# Designing a minibinder for KapB

The target is kinase-associated protein KapB from Bacilli.

Target sequence: MAEFEKGALVKAHYKTGIYVGEVVEDRNRFYLVKILAVDKHPMQGDLHNPGQTEDVFFHQRKALSFNEKANVQKEAVHPFEEDTVPDYEASLKQAVEKLKTKLTRRETEFNQNAKQQLEDLESQYFKS

Starting binder: QEEEEEDEEEEEIFKLLAEIIFALSDLLDIIEDVDEEAADILYDAYEALMKIYFRREEEAEEQ

Predicted complex (target, then binder):
């Protein structure tokens, strides 16, 4: 039934981001996962207003921090099939750059707003 | 009995969505340097599935 033991390295999907992490605890329907790296940065913007086109507040979503623990549904945990875990800060920078590249490829108003939020987050992540 | 069957169907939906999301994530990593148009299309699908999963993820946490 449980596919992962304590200490296992995994990929975890959590609130639109994908992370590399370590299973810390089996909590029945969840694993408590300690975050070690960012694979894909969370999406920016409102996820609940597909039909709205005007004056929607544009939501900012921060990536989980290094060693932050999250309750991840067991269905959203997948094997991490590589031998080494990326450095957290390097992985975060790469995830941010990849998302910025995708948002720049098509210059829509949504993408411009999402990019602005991501640039604001970038200044927060790498400040000081 | 019927309530248990609905819970199992919900869990199966989450499992399938997560599997597809991880597969798309992996595919995007390798296809973006090969075919930019396909990467854009697949990213749109990935984004849509992430939004669907996010809503279900919030509902599951309320239970």
């Amino acid at each position: 039934m449980a596919e992962f033991e304590k200490g296992a390295l995994v990929k975890a999907h959590y609130k639109t981001g994908i992370y590399v992490g370590e299973v810390v605890e089996d909590r029945n329907r969840f694993y408590l996962v300690k975050i070690l790296a960012v694979d894909k940065h969370p999406m920016q913007g409102d996820l609940h207003n597909p039909g709205q086109t005007e004056d929607v507040f544009f939501h900012q979503r921060k990536a989980l921090s290094f060693n932050e623990k999250a309750n991840v549904q067991k269905e959203a945990v997948h094997p991490f099939e590589e031998d080494t875990v990326p450095d957290y800060e390097a992985s975060l920078k790469q995830a941010v750059e990849k998302l910025k590249t995708k948002l720049t490829r098509r210059e829509t108003e949504f993408n411009q707003n999402a990019k602005q939020q991501l640039e604001d987050l970038e200044s927060q992540y790498f400040k000081s | 009995q019927e309530e248990e069957e609905e819970d199992e169907e919900e869990e199966e939906i989450f499992k399938l969505l997560a599997e597809i999301i991880f597969a798309l994530s992996d595919l995007l990593d390798i296809i973006e340097d090969v075919d930019e148009e396909a990467a854009d299309i697949l990213y749109d699908a990935y984004e849509a599935l992430m939004k669907i999963y996010f809503r279900r993820e919030e509902e599951a946490e309320e239970q």

Every structure and binding outcome here comes from computation, and none has been measured.

## The surface around target H13 and its flanks

The first mutant combines D7I, A18S and E36G in the binder, and its predicted affinity is far higher than that of the start. On helix 1, A18 only grazes target E75 and A76, whereas serine rests against target H13 and hydrogen-bonds to both H13 and the backbone of E75. I7 brushes target R29, where D7 has no steady partner, and G36 on helix 2 gives up most of the contact with target R105. The new hydrogen bonds are a plausible source of the gain, but the mutations are not tested separately. All three carry forward into the reference, the best design so far, against which each new mutant is compared.

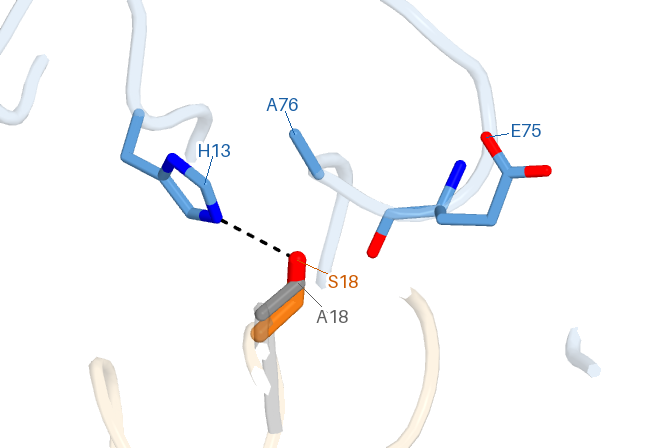
A18S is shown with target H13, E75 and A76, with the old side chain in gray, the new one in orange and target residues in blue. Dashes in these pictures mark polar contacts in a single prediction; the text counts only contacts that most of the models share.

E32R, on helix 1, is predicted to weaken binding greatly. The glutamate makes only light contact with target K98 and R105, but both are positively charged, so an arginine here would probably be repelled. The mutant cannot be placed reliably on the target, which leaves its new contacts unknown.

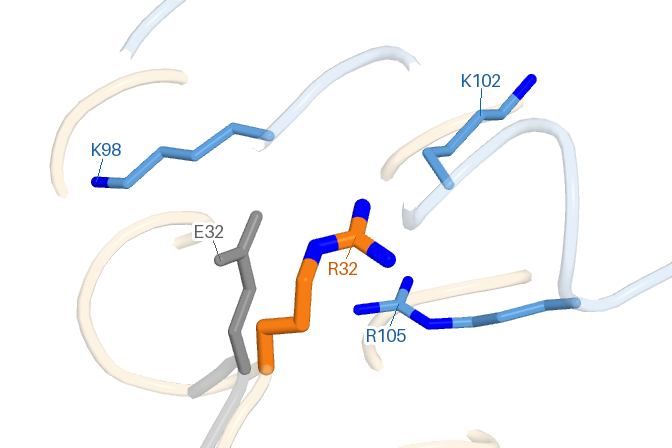
E32R is overlaid on the reference pose near target K98, K102 and R105.

Y53K and F54Y, together on helix 2, sharply reduce predicted binding. Binder Y53 lies against target H13, Q73 and A76 and hydrogen-bonds to Q73. Lysine keeps only H13 as a partner, though it does form a hydrogen bond there. At position 54, either ring meets target K15, T16 and L47. Losing Y53 therefore looks like the more costly change.

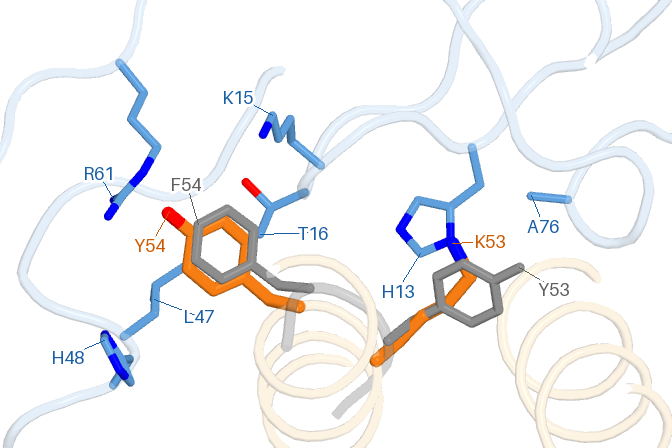
Y53K and F54Y appear among target residues including H13, K15, T16, L47 and A76.

With I21W, predicted affinity is much lower. This helix 1 isoleucine leans on target H13, and the tryptophan mutant has no dependable bound model. The large indole may simply not fit where the helix approaches the target.

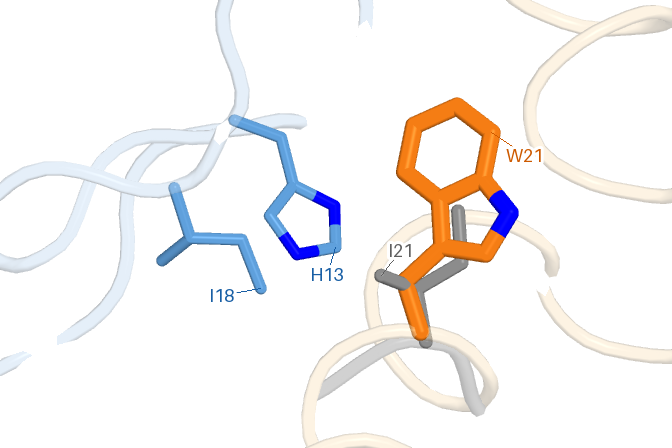
I21W is shown beside target H13 and I18.

## The charged margins

The helix 2 pair Y46R and E61Q is predicted to weaken binding. Binder Y46 sits against target I18 and K40. Arginine reaches both, but brings its positive charge close to that of K40. Meanwhile, Q61 trades a salt bridge with target K15 for a faint contact with target F30, and binder S25 loses its hydrogen bonds to target K40. Any of these changes could contribute.

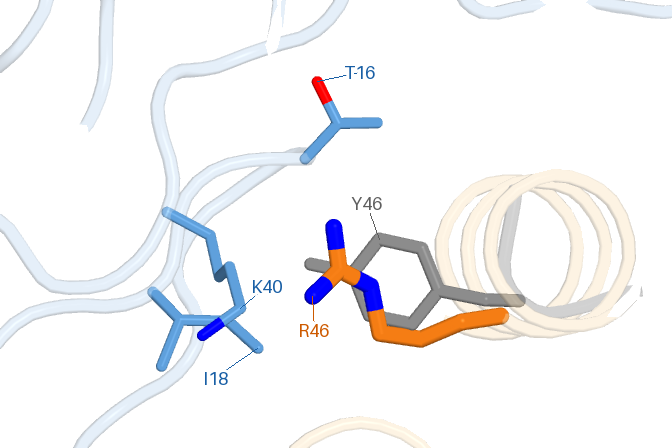
Y46R is shown with target T16, I18 and K40.

E32K lowers predicted affinity by a wide margin. As with arginine, no trustworthy bound arrangement emerges. Two different positive side chains now give the same result, supporting the inference that the region near target K98 and R105 disfavors positive charge at binder position 32.

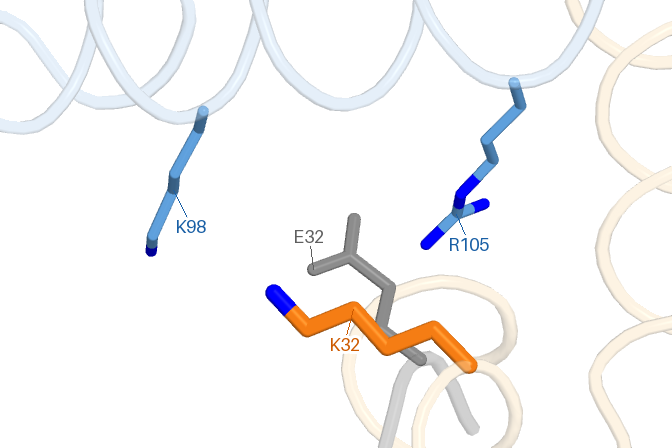
E32K is shown near target K98 and R105.

I7R leaves predicted binding essentially unchanged. Isoleucine only skims target R29, while arginine makes fuller contact at the price of bringing like charges together. These effects may cancel, or this end of helix 1 may matter little. The reference keeps I7.

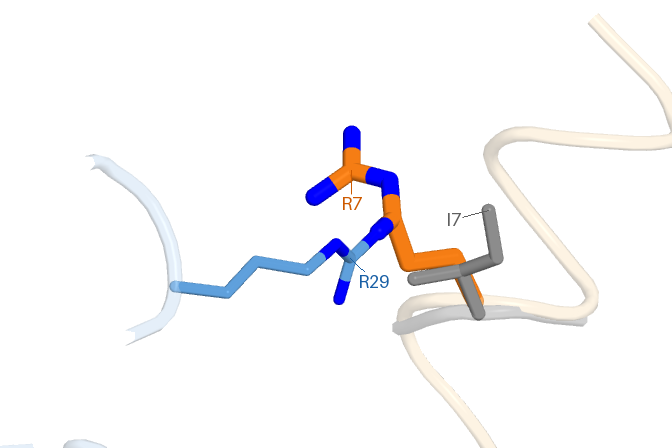
I7R appears next to target R29.

For G36Q, predicted affinity is about the same as the reference's. Glutamine lies along target R105 and hydrogen-bonds to it, where glycine hardly reaches it. A hydrogen bond between flexible side chains often yields little, because both could bond to water instead. G36 stays.

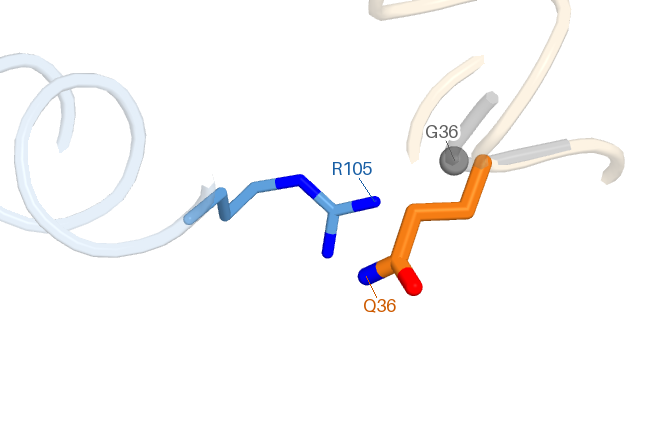
G36Q appears next to target R105.

Combining I21N, D26W and R56E greatly reduces predicted binding. In the reference, binder I21 touches target H13, binder D26 forms a salt bridge with target K11, and binder R56 engages target Q73 and E75 through a hydrogen bond and a salt bridge. The mutations make the first position polar, remove the charge at the second and reverse it at the third. Each could be harmful, but the mutant's placement is too uncertain to tell them apart.

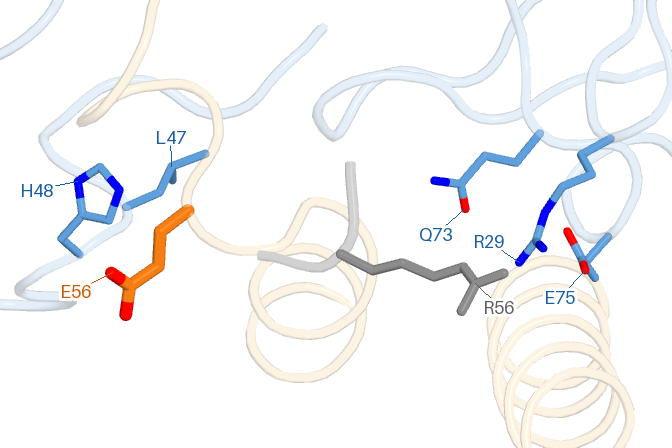
R56E is overlaid on the reference pose among target R29, L47, H48, Q73 and E75.

## Target M43, L47 and the H13 surface

K51M, on helix 2, is predicted to strengthen binding. Both lysine and methionine contact target M43, L47 and P50, so the partners stay the same while the chemistry changes. All three are nonpolar, and methionine probably suits them because it offers a similarly flexible chain without a charged tip. Contacts also shift elsewhere, with binder F14 settling against target Q73 and E75. This mutant becomes the reference.

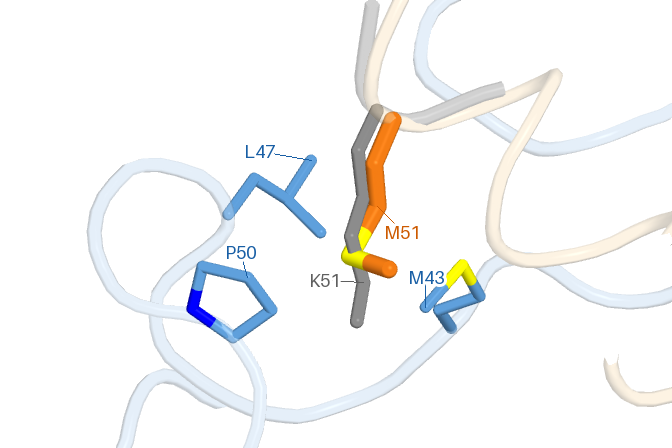
K51M is shown with target M43, L47 and P50.

E32Q together with Y53W gives lower predicted affinity. In the current reference, binder E32 forms a salt bridge with target K98, whereas glutamine merely brushes target T101. Tryptophan spreads across target H13, Q73, E75 and A76 but lacks the tyrosine's hydrogen bond to Q73. Broader contact apparently fails to make up for the lost polar interactions, though the share of each mutation is unknown.

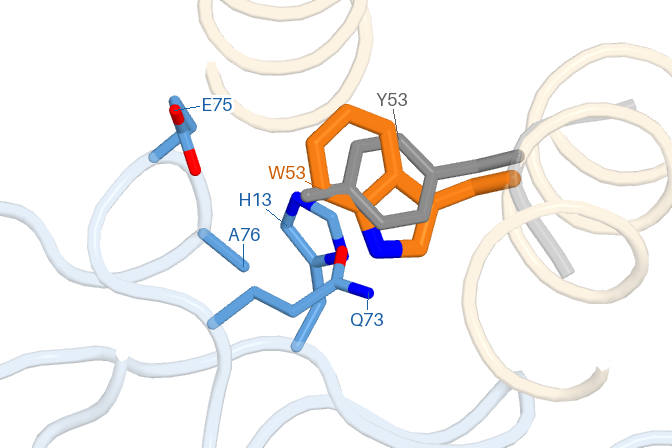
Y53W is shown with target H13, Q73, E75 and A76.

S18T is predicted to weaken binding severely. Here the serine hydrogen-bonds to target H13, H78 and the backbone of E75. Threonine keeps the backbone bond but loses both histidines, resting instead on target E75 and A76. Binder I21 also loses touch with target H13. The site seems too tight to accept an extra methyl group while keeping the hydroxyl in place.

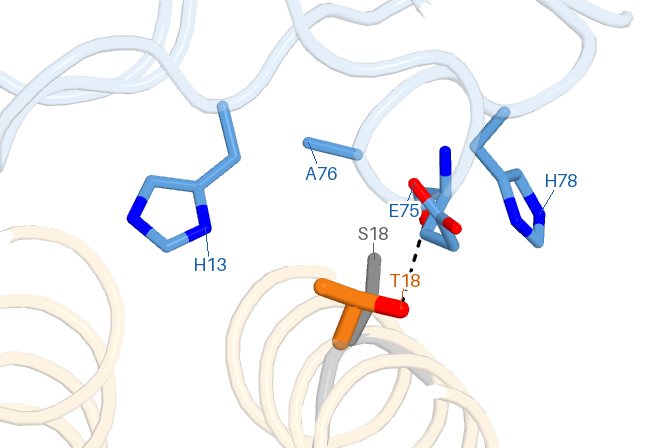
S18T is shown among target H13, E75, A76 and H78.

## The target helix around K102 and R105

D40Y and F54Q, both on helix 2, together improve predicted binding. D40 forms a salt bridge with target R105. Tyrosine gives that up but lies against target K102, R105 and R106 and hydrogen-bonds to N111. Lysine and arginine have long hydrocarbon stems that can support an aromatic ring, so a basic patch need not be met only with acids. Nearby, binder E37 takes over from D44 in pairing with target R106.

Q54 only grazes target K15 and T16, where phenylalanine rests on K15 and L47. This makes Y40 the likelier source of the gain, although it is not tested alone. Both mutations enter the reference.

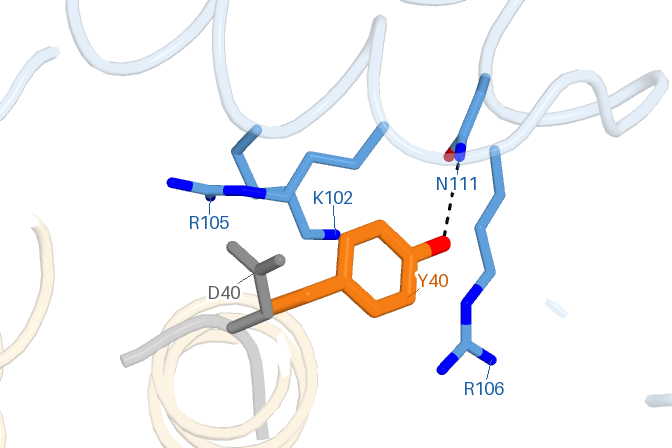
D40Y is shown with target K102, R105, R106 and N111.

With Y40D and Y43E, predicted affinity falls steeply. Aspartate restores the salt bridge to target R105 but loses the tyrosine's wider contacts. Binder Y43 lies against target L99 and K102, while glutamate pairs with K102 and leaves L99. Although both new residues form salt bridges, the result suggests that the two rings together are worth more on this surface.

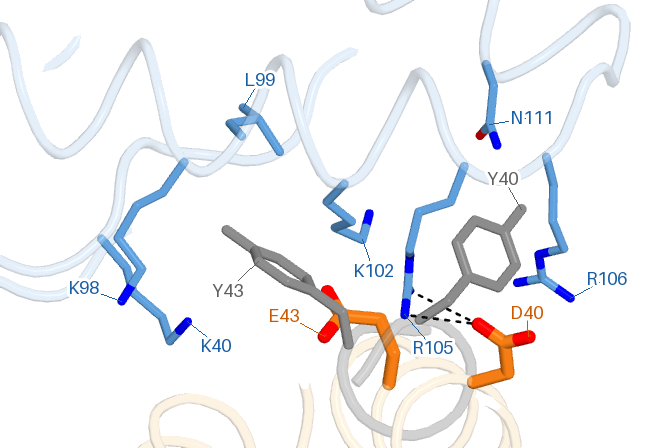
Y40D and Y43E appear among target residues including L99, K102, R105, R106 and N111.

## The target strands at K40 and Q73

S25Y with Y46Q is predicted to weaken binding greatly. In the reference, binder S25 hydrogen-bonds to target D39 and K40, and binder Y46 covers target I18 and K40. The mutant yields no reliable complex. Crowding at position 25 and loss of the ring at position 46 are both plausible causes.

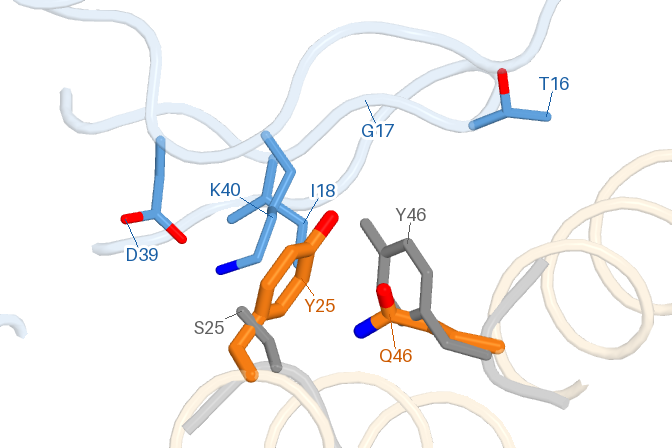
S25Y and Y46Q are overlaid on the reference pose near target T16, G17, I18, D39 and K40.

Y53F makes predicted affinity much lower. The mutation removes only a hydroxyl, and with it this residue's hydrogen bond to target Q73. Phenylalanine still meets target H13 and adds contact with Q73, E75 and A76, while binder R56 picks up polar interactions with target Q73 and E75, yet these do not compensate. Lysine and tryptophan at position 53 also lack the bond to Q73, which points to the tyrosine hydroxyl as the important feature. Y53 is retained.

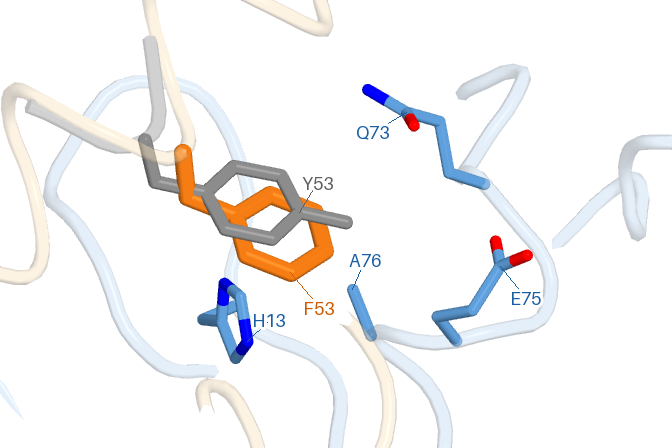
Y53F is shown with target H13, Q73, E75 and A76.

## The whole interface

The best design carries D7I, A18S, E36G, D40Y, K51M and F54Q. Its predicted affinity is far higher than that of the start, and its interface is modelled with confidence.

Final binder: QEEEEEIEEEEEIFKLLSEIIFALSDLLDIIEDVDGEAAYILYDAYEALMMIYQRREEEAEEQ

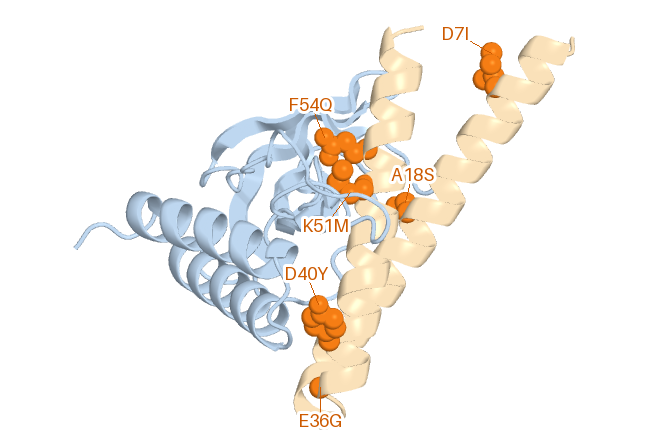
The final complex is shown with the target in pale blue, the binder in pale orange and the side chains that differ from the start as orange spheres.

Around target H13, the predictions favor a precise fit from the binder: serine at 18, isoleucine at 21, and tyrosine at 53 to hydrogen-bond with target Q73. They favor methionine over lysine at binder position 51, facing target M43 and L47. Evidence from combined mutations also supports binder tyrosines at 40 and 43 against the target helix bearing K102 and R105, and keeping binder S25 and Y46 beside target K40. Binder position 32 does best as glutamate, while 7 and 36 tolerate arginine and glutamine, respectively.

The changes to avoid, according to the predictions, are positive charge at binder position 32, extra bulk at 18 or 21, loss of the hydroxyl at 53, and exchanging both rings at 40 and 43 for acids.